An antibody approaching this site has to cover exposed leucine, methionine and aromatic side chains without stranding the charged groups and backbone amides that lie among them. Burying hydrocarbon pays, but burying a polar group without a partner costs. The surface, a mix of helices and loops, belongs to a transcription activator GCR1-like domain-containing protein from leotiomyceta.

Target sequence: MAANILSQYSGFQHDPNAPILEEFQRLAALRGWKAGSKRYKTTLRTCLQAESRELFRSDGRLDALQQLCRDVGVHPTPETITSCRKALQNVNVNIIDLIDSRRCGSAVETFRTRVALRNYSKMQGKIYPKQWAKSDDAIRNLLIRMW

Starting antibody Fv: VH: DVQLQESGPSLVKPSQTLSLTCSVTGDTRGILGWSWIRKFPGNRLEYMGFVNIEDSTGYNPSLKSRISITRDTSKNQYYLDLNSVTTEDTATYYCANALLYYWGQGTLVTVSA VL: DIVLTQSPATLSVTPGNSVSLSCRASQSILNFLHWYQQKSHESPRLLIKYASKRMSGIPSRFSGSGSGTDFTLSINSVETEDFGMYFCQQSYSLNLTFGGGTKLEIK

Predicted complex (target, then binder):
């Protein structure tokens, strides 16, 4: 399993089963990083990239796409790459929630519209850096639904 | 289970600042933002605003010049400051998570000379 | 502001009968409508989110329907514990607003 980026900080007892933004906030508090600062934003982006790496590798692999479908509550699980991609195109979901479902098994809420997803995300501060996610076709499709 | 509890003065004089604290206990996992709501005499509910995990806020436009919502994560506490109150600010004040799934018990604040 | 108009203001019902409570929005809010119950001396409790999604632990006699501008909360076979205030709330705008409420009381 790839090393967790948060585990690499001396003096920080990372809980790999806790929600990622809560763990990042604990680290930022320990290190004195101010919300909104360049160091805070850059480190958060790197942390989210590291945590989402498996999600970004899922396109083109049936078993990975099937797991993503299960994560977002698509039942029955589609049997082909094409049907998985179709099912995911109709899902509006927060990518940070997907990361947390892998980390701690938390439920992933889906939304009927992108406006609902955006408002949910803003009220909680669950904002994923857009420019990074544009590099992966499966995640790009989810982000188009989320933005 | 998460529990929210409002605390602060029950009586505030006009022109003063109303300051309330929301203390959160129990399982806070997955709760990343906090809101304040008030209920006027006559059962009218008014959303006041939120603060999220990034310290970003959204305020009711009718209150925007007078309101501040802040947090102290080390104490699991969230704060409401409402400046320049009048008797029209008399209400029961509730804190809640940002999505309004979990509400505190409410605290009545009376604004009177 | 998005205005939510609830009707009736008061609804008297004998336990065992069914009722419907109405909420109308001043503009389309898609399905961004939520229903709360508030009993005397209690805080509001979320019953239904996004027009029709019942929250965990809410009895199946509660159901929600509607989209756009017209929404309904239905209570099948009202029980004595159901009496109290019911509010709708929209989240289409980040300036969240509530309806004026419907009081459900024993007939």
């Amino acid at each position: 399993m790839a090393a967790n980026i948060l585990s690499q900080y001396s003096g920080f007892q990372h809980d790999p089963n806790a929600p990622i933004l809560e763990e990042f906030q604990r680290l930022a508090a320990l290190r004195g990083w101010k919300a909104g600062s360049k160091r805070y934003k850059t480190t958060l982006r790197t942390c989210l990239q590291a945590e989402s790496r498996e999600l970004f590798r899922s396109d083109g692999r049936l078993d990975a796409l099937q797991q993503l479908c299960r994560d977002v509550g698509v039942h029955p699980t589609p049997e082909t790459i094409t049907s998985c991609r179709k099912a995911l195109q109709n899902v509006n979901v927060n990518i940070i929630d997907l990361i947390d479902s892998r980390r701690c098994g938390s439920a992933v809420e889906t939304f009927r519209t992108r406006v609902a997803l955006r408002n949910y995300s803003k009220m909680q501060g669950k904002i994923y850096p857009k420019q990074w996610a544009k590099s992966d076709d499966a995640i790009r499709n989810l982000l188009i639904r989320m933005w | 289970d998460v529990q929210l509890q409002e605390s602060g003065p029950s009586l505030v004089k006009p022109s003063q600042t109303l300051s309330l604290t929301c203390s959160v206990t129990g399982d806070t996992r997955g709760i990343l933002g906090w809101s304040w709501i008030r209920k006027f005499p006559g059962n009218r509910l008014e959303y006041m605003g939120f603060v999220n995990i990034e310290d970003s806020t959204g305020y009711n436009p009718s209150l925007k010049s007078r309101i501040s919502i802040t947090r102290d994560t080390s104490k699991n506490q969230y704060y409401l400051d409402l400046n320049s109150v009048t008797t029209e600010d008399t209400a029961t004040y509730y804190c809640a998570n940002a999505l309004l799934y979990y509400w505190g018990q409410g605290t009545l604040v009376t604004v009177s000379a | 502001d998005i205005v939510l108009t609830q009707s009736p203001a008061t609804l008297s019902v004998t336990p065992g009968n069914s009722v419907s409570l109405s909420c109308r929005a001043s503009q389309s809010i898609l399905n961004f409508l939520h229903w709360y119950q508030q009993k005397s001396h209690e805080s509001p409790r979320l019953l239904i989110k996004y027009a029709s999604k019942r929250m965990s632990g809410i009895p199946s006699r509660f159901s929600g329907s509607g989209s756009g501008t017209d929404f309904t909360l239905s209570i099948n076979s009202v029980e004595t514990e159901d009496f109290g205030m019911y509010f709708c709330q929209q989240s289409y705008s980040l300036n969240l607003t509530f309806g004026g409420g419907t009081k459900l009381e024993i007939k």

Residues are numbered sequentially along each chain, not by an antibody convention. Binding was never measured, and every structure and effect described here is a computational prediction. Each mutant is built on the current lead, initially the starting Fv, and compared with it.

## Mutant 1: Gly33 and Ile53

Heavy-chain G33N and I53V together are expected to reduce affinity. In the current lead, Gly33 only grazes target Met123 and Gln124, while Ile53 in CDR-H2 rests against target Leu21 and Gln25. The mutant cannot be placed reliably, so its contacts are unknown. Asparagine may crowd a tight spot, or valine may fall short of Leu21. Neither mutation is kept.

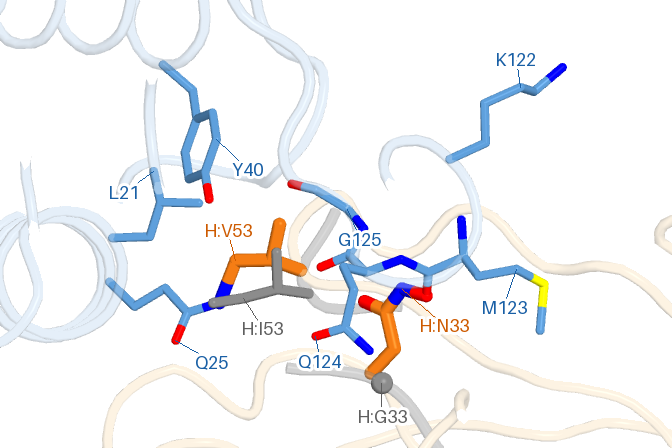
Heavy-chain I53V and G33N near target Leu21, Gln25, Met123 and Gln124, with old side chains in gray, new ones in orange and target residues in blue. In every panel, a dashed line is a polar contact in that particular model; the description keeps to bonds found in a majority of the models.

## Mutant 2: Phe50 and Leu30

Pairing heavy-chain F50I with light-chain L30E is expected to lower affinity. Phe50 lies against target Met123, a good match of aromatic ring and sulfur-bearing side chain, and Leu30 brushes target Arg112 and Thr113. Glutamate near an arginine looks attractive, yet no dependable binding mode emerges. Losing the ring could be responsible, though the two effects cannot be separated.

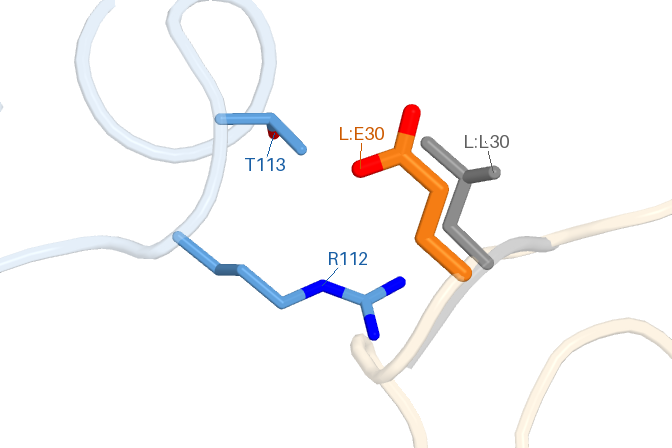
Light-chain L30E beside target Arg112 and Thr113, with the mutant laid onto the earlier design's pose.

## Mutant 3: Arg29 and Ile53

Reduced affinity is expected from heavy-chain R29N with I53M. Arg29 makes only glancing contact with target Ala18, Pro19 and Glu22, and the mutant's placement is uncertain. Asparagine removes a positive charge near an acid, while methionine replaces a branched side chain with a flexible one. As with valine, Ile53 may simply fit target Leu21 better, but neither substitution is tested alone.

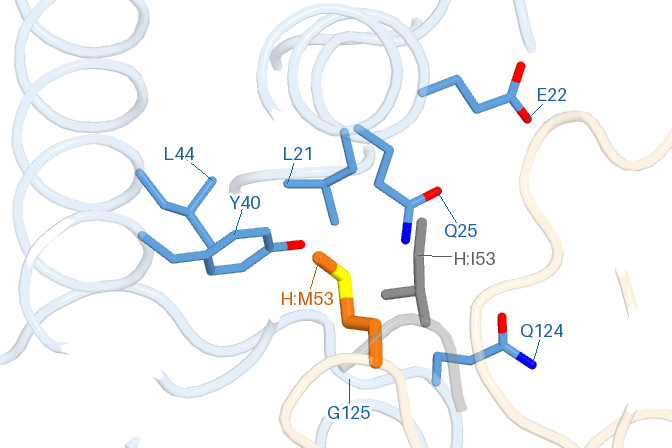
Heavy-chain I53M among target Leu21, Glu22, Gln25 and Tyr40.

## Mutant 4: Ala98 and Lys49

Heavy-chain A98G plus light-chain K49L is expected to reduce affinity. Ala98 in CDR-H3 sets its methyl group against target Met123, and the framework residue Lys49 forms a salt bridge with target Glu109. Glycine lacks the methyl and leucine lacks the charge. Either loss could explain why the modelled complex is no longer well defined.

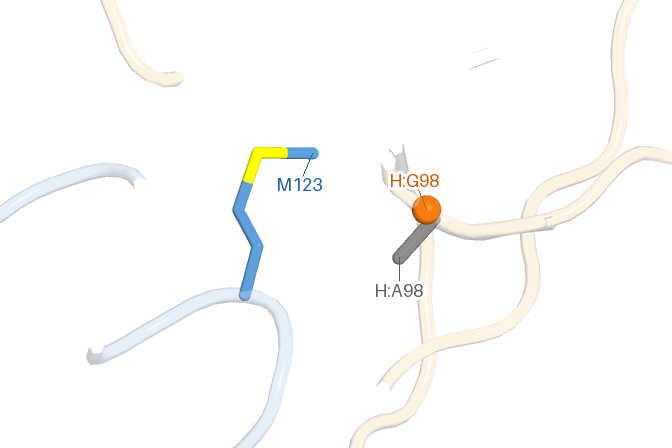
Heavy-chain A98G next to target Met123, with the mutant superimposed on the earlier design's pose.

## Mutant 5: Gly30 and Leu96

With heavy-chain G30P and light-chain L96Q, affinity is expected to fall. The backbone of Gly30 hydrogen-bonds to target Glu22, and Leu96 sits at the edge of target Met123. Proline has no amide hydrogen to donate and restricts the loop, while glutamine brings a polar group toward methionine. Both are plausible liabilities, but the mutant yields no trustworthy structure in which to check them.

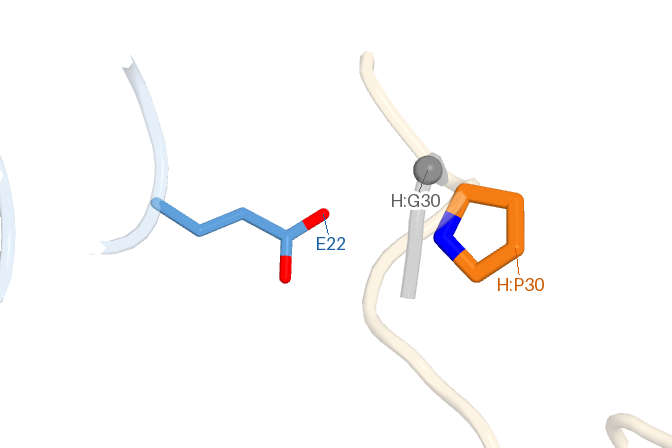
Heavy-chain G30P near target Glu22, with the mutant laid onto the earlier design's pose.

## Mutant 6: Gly30 and Glu54

The combination of heavy-chain G30R and E54K is expected to reduce affinity. Besides Gly30's backbone bond to target Glu22, it puts at risk the hydrogen bond from Glu54 to target Tyr40. The mutant's position on the target is unresolved. Although arginine could in principle pair with Glu22, the setbacks with both proline and arginine suggest that this loop may need glycine's small size or backbone freedom.

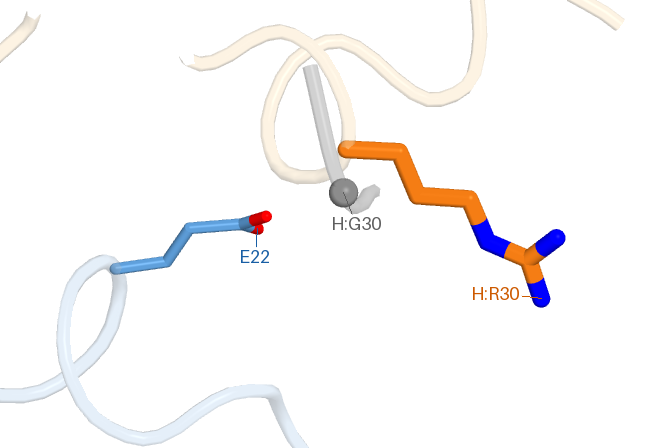
Heavy-chain G30R and target Glu22, with the mutant overlaid on the earlier design's pose.

## Mutant 7: Asn31

On its own, light-chain N31W is expected to reduce affinity. Asn31 in CDR-L1 lies against target Arg112. An indole can stack on arginine, but this mutant has no convincing bound arrangement, perhaps because tryptophan is too bulky here. The starting Fv remains the current lead.

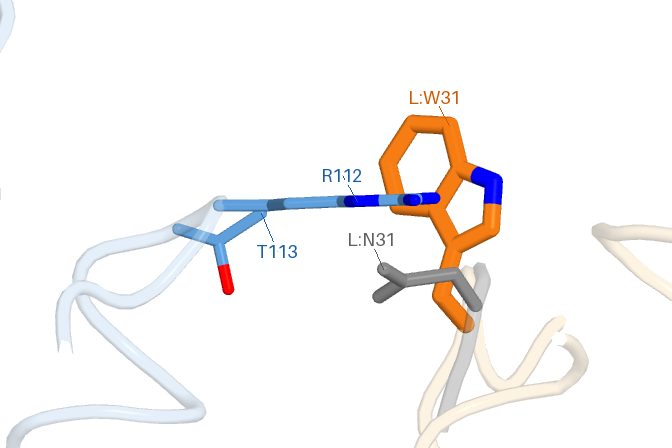
Light-chain N31W beside target Arg112 and Thr113.

## Mutant 8: Glu54 and Asn31

Heavy-chain E54L with light-chain N31Y is expected to enhance affinity greatly. Leu54 gives up glutamate's hydrogen bond to target Tyr40 and settles against target Gly125 and Ile127, probably suiting this nonpolar patch better than a charge does. Tyr31 keeps the contact with target Arg112 and adds a hydrogen bond to its backbone. Tyrosine's narrower, hydroxyl-tipped ring may fit where tryptophan does not. The gain cannot be divided between the mutations, and both pass into the current lead.

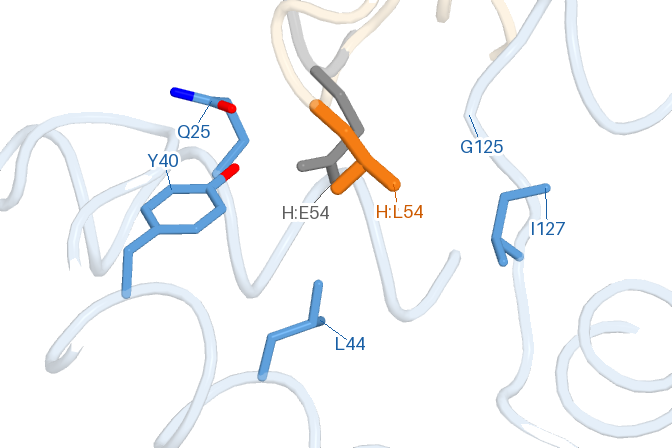
Heavy-chain E54L with target Tyr40, Leu44, Gly125 and Ile127.

## Mutant 9: Leu32 and Gly58

Adding heavy-chain L32F and G58Q is expected to enhance affinity. Leu32 touches target Leu21, Glu22, Gln124 and Lys126. Phe32 trades Glu22 for Pro19, a ring that pairs well with aromatics. Nearby, heavy-chain Ile53 gains contact with target Glu22 and a backbone hydrogen bond to Gln25, while heavy-chain Leu54 shifts from target Ile127 to Leu44. Position 58 has no lasting contact before or after, which makes Phe32 the likelier contributor, although Gln58 could act indirectly. Both are carried forward.

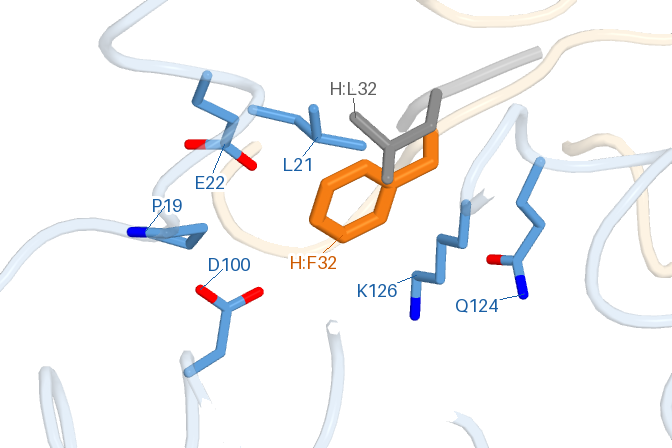
Heavy-chain L32F among target Pro19, Leu21, Glu22, Gln124 and Lys126.

## Mutant 10: Phe50 and Leu54

A large reduction in affinity is expected for heavy-chain F50W with L54Y. Trp50 meets target Lys122 and Met123 just as Phe50 does. Tyr54 keeps target Leu44 and Gly125, reaches Tyr40 and hydrogen-bonds to the Gly125 backbone. Elsewhere, however, heavy-chain Phe32 loses target Pro19, Asn52 loses target Gln124 and Ile53 loses target Glu22. The larger rings may push their neighbours out of place, so local gains can mislead. The current lead is unchanged.

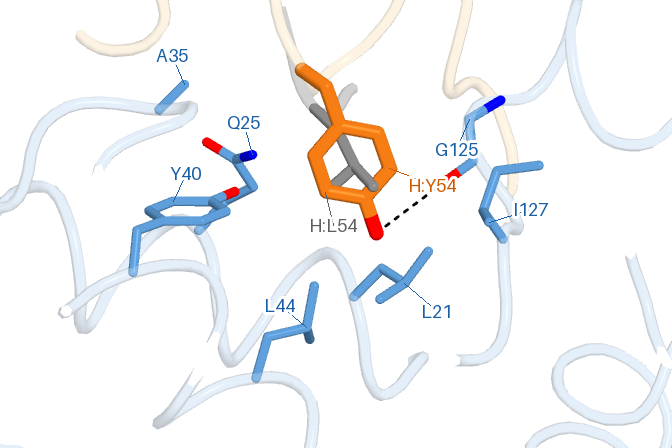
Heavy-chain L54Y near target Tyr40, Leu44 and Gly125.

## Mutant 11: Asn52 and Ser91

Heavy-chain N52G and light-chain S91N are together expected to reduce affinity sharply. Asn52 hydrogen-bonds to the backbone of target Lys122 and lies along Gln124 and Gly125, while Ser91 bonds through its own backbone to target Asn119. The mutant cannot be positioned with confidence. Glycine removes the side chain that anchors Asn52, and asparagine at 91 may crowd its surroundings.

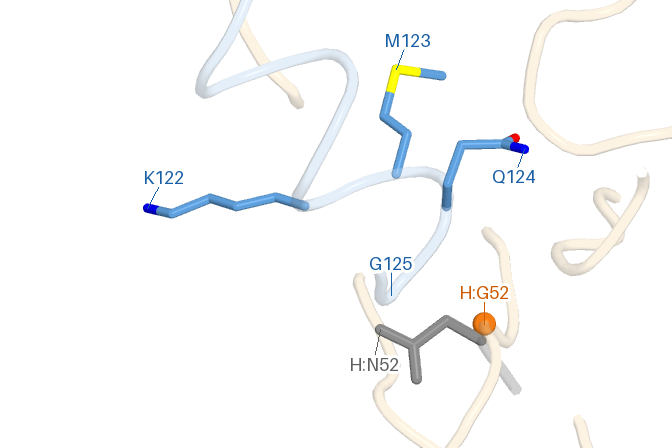
Heavy-chain N52G with target Lys122, Met123, Gln124 and Gly125.

## Mutant 12: heavy-chain Phe32

The single mutation heavy-chain F32Y is expected to reduce affinity. Tyr32 gains a hydrogen bond to target Glu22 and keeps Gln124 and Lys126, but leaves Pro19 and Leu21. Heavy-chain Ile53 also loses target Leu21 and Glu22, and Leu54 returns from target Leu44 to Ile127. The new bond apparently fails to repay the disrupted nonpolar packing, and phenylalanine stays.

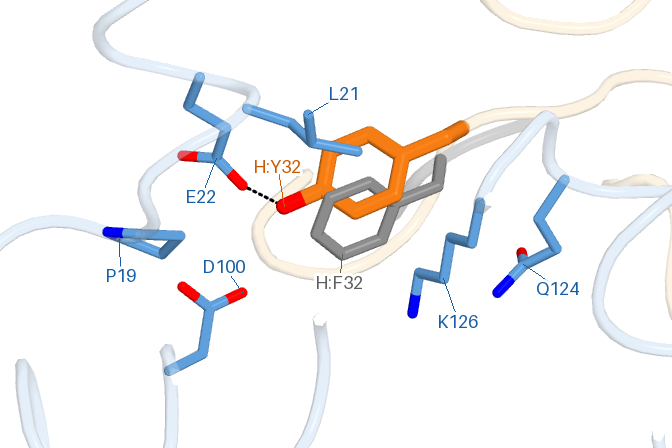
Heavy-chain F32Y among target Pro19, Leu21, Glu22, Gln124 and Lys126.

## Mutant 13: light-chain Phe32

Light-chain F32V alone is expected to enhance affinity. Phenylalanine covers target Val115 and Ala116, whereas valine reaches only Ala116. In exchange, light-chain Leu30 meets target Thr113, light-chain Tyr50 meets target Ala116, and heavy-chain Arg29 forms a salt bridge with target Asp15. The smaller side chain may let the Fv sit more closely against this helix. This mutant becomes the current lead.

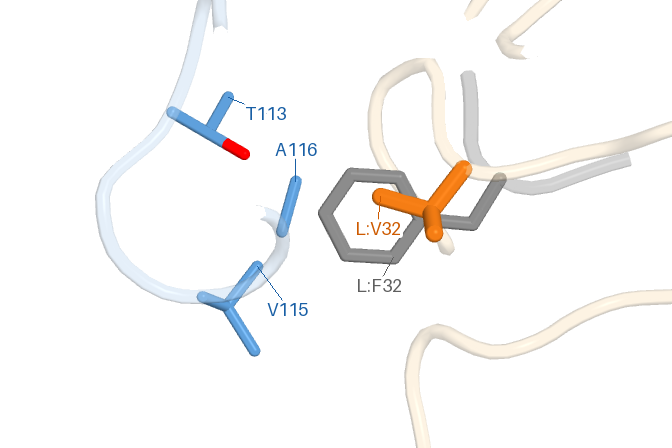
Light-chain F32V facing target Thr113, Val115 and Ala116.

## Mutant 14: Arg29 and Leu30

Heavy-chain R29F with light-chain L30Y is expected to leave affinity essentially unchanged. Phe29 exchanges the salt bridge to target Asp15 for contact with Pro19 and Cys104, and Tyr30 only skims target Thr113. Light-chain Tyr31 picks up target Thr113 and Ala116 and regains a bond to the Arg112 backbone that had lapsed. Meanwhile, light-chain Tyr50 loses target Ala116, and Lys53 loses its bond to the target Thr110 backbone. These changes seem to cancel, and neither mutation is adopted.

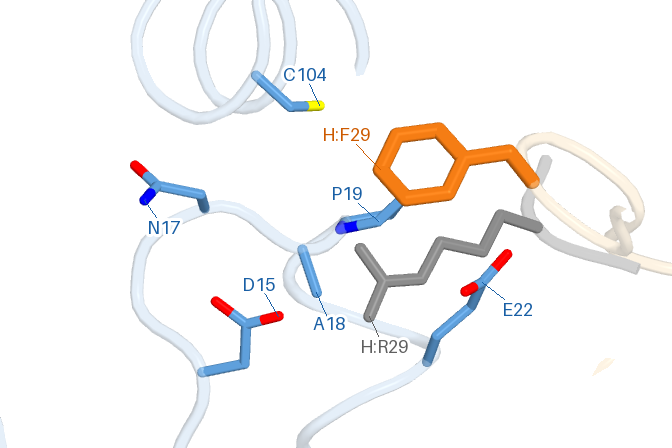
Heavy-chain R29F near target Asp15, Pro19 and Cys104.

## What this target wants

The best design is mutant 13, which carries heavy-chain L32F, E54L and G58Q and light-chain N31Y and F32V. Its interface is modelled with confidence, and it is expected to have much higher affinity than the starting Fv.

Final Fv: VH: DVQLQESGPSLVKPSQTLSLTCSVTGDTRGIFGWSWIRKFPGNRLEYMGFVNILDSTQYNPSLKSRISITRDTSKNQYYLDLNSVTTEDTATYYCANALLYYWGQGTLVTVSA VL: DIVLTQSPATLSVTPGNSVSLSCRASQSILYVLHWYQQKSHESPRLLIKYASKRMSGIPSRFSGSGSGTDFTLSINSVETEDFGMYFCQQSYSLNLTFGGGTKLEIK

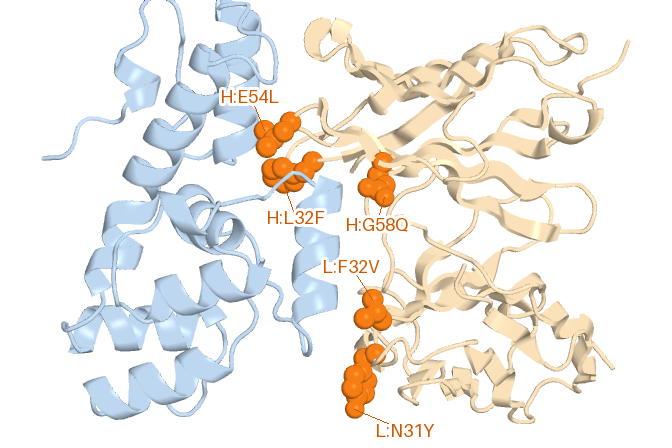
The final complex, with the target in pale blue, the Fv in pale orange and side chains that differ from the start as orange spheres.

On the heavy chain, the predictions favor closely fitted nonpolar side chains: Phe32 against target Pro19 and Leu21, Ile53 against Leu21, and Leu54 against Leu44. Target Met123 is enclosed by heavy-chain Phe50 and Ala98 and light-chain Leu94 and Leu96. Along the light-chain edge, they favor Tyr31 by target Arg112 and a compact Val32 at target Ala116.

They also favor keeping the polar anchors: heavy-chain Gly30 to target Glu22, heavy-chain Asn52 to the target Lys122 backbone, the backbones of light-chain Ser91 and Tyr92 to target Asn119, and light-chain Lys49 and Lys53 to target Glu109. Support for these is less direct, since they are changed only in double mutants or not at all.

The clearest things to avoid are tryptophan at light-chain 31, a bulky ring at light-chain 32, tyrosine at heavy-chain 32, and enlarging heavy-chain 50 and 54 together. In these predictions, an extra hydrogen bond or a larger side chain is a poor trade when it costs the neighbouring residues their fit.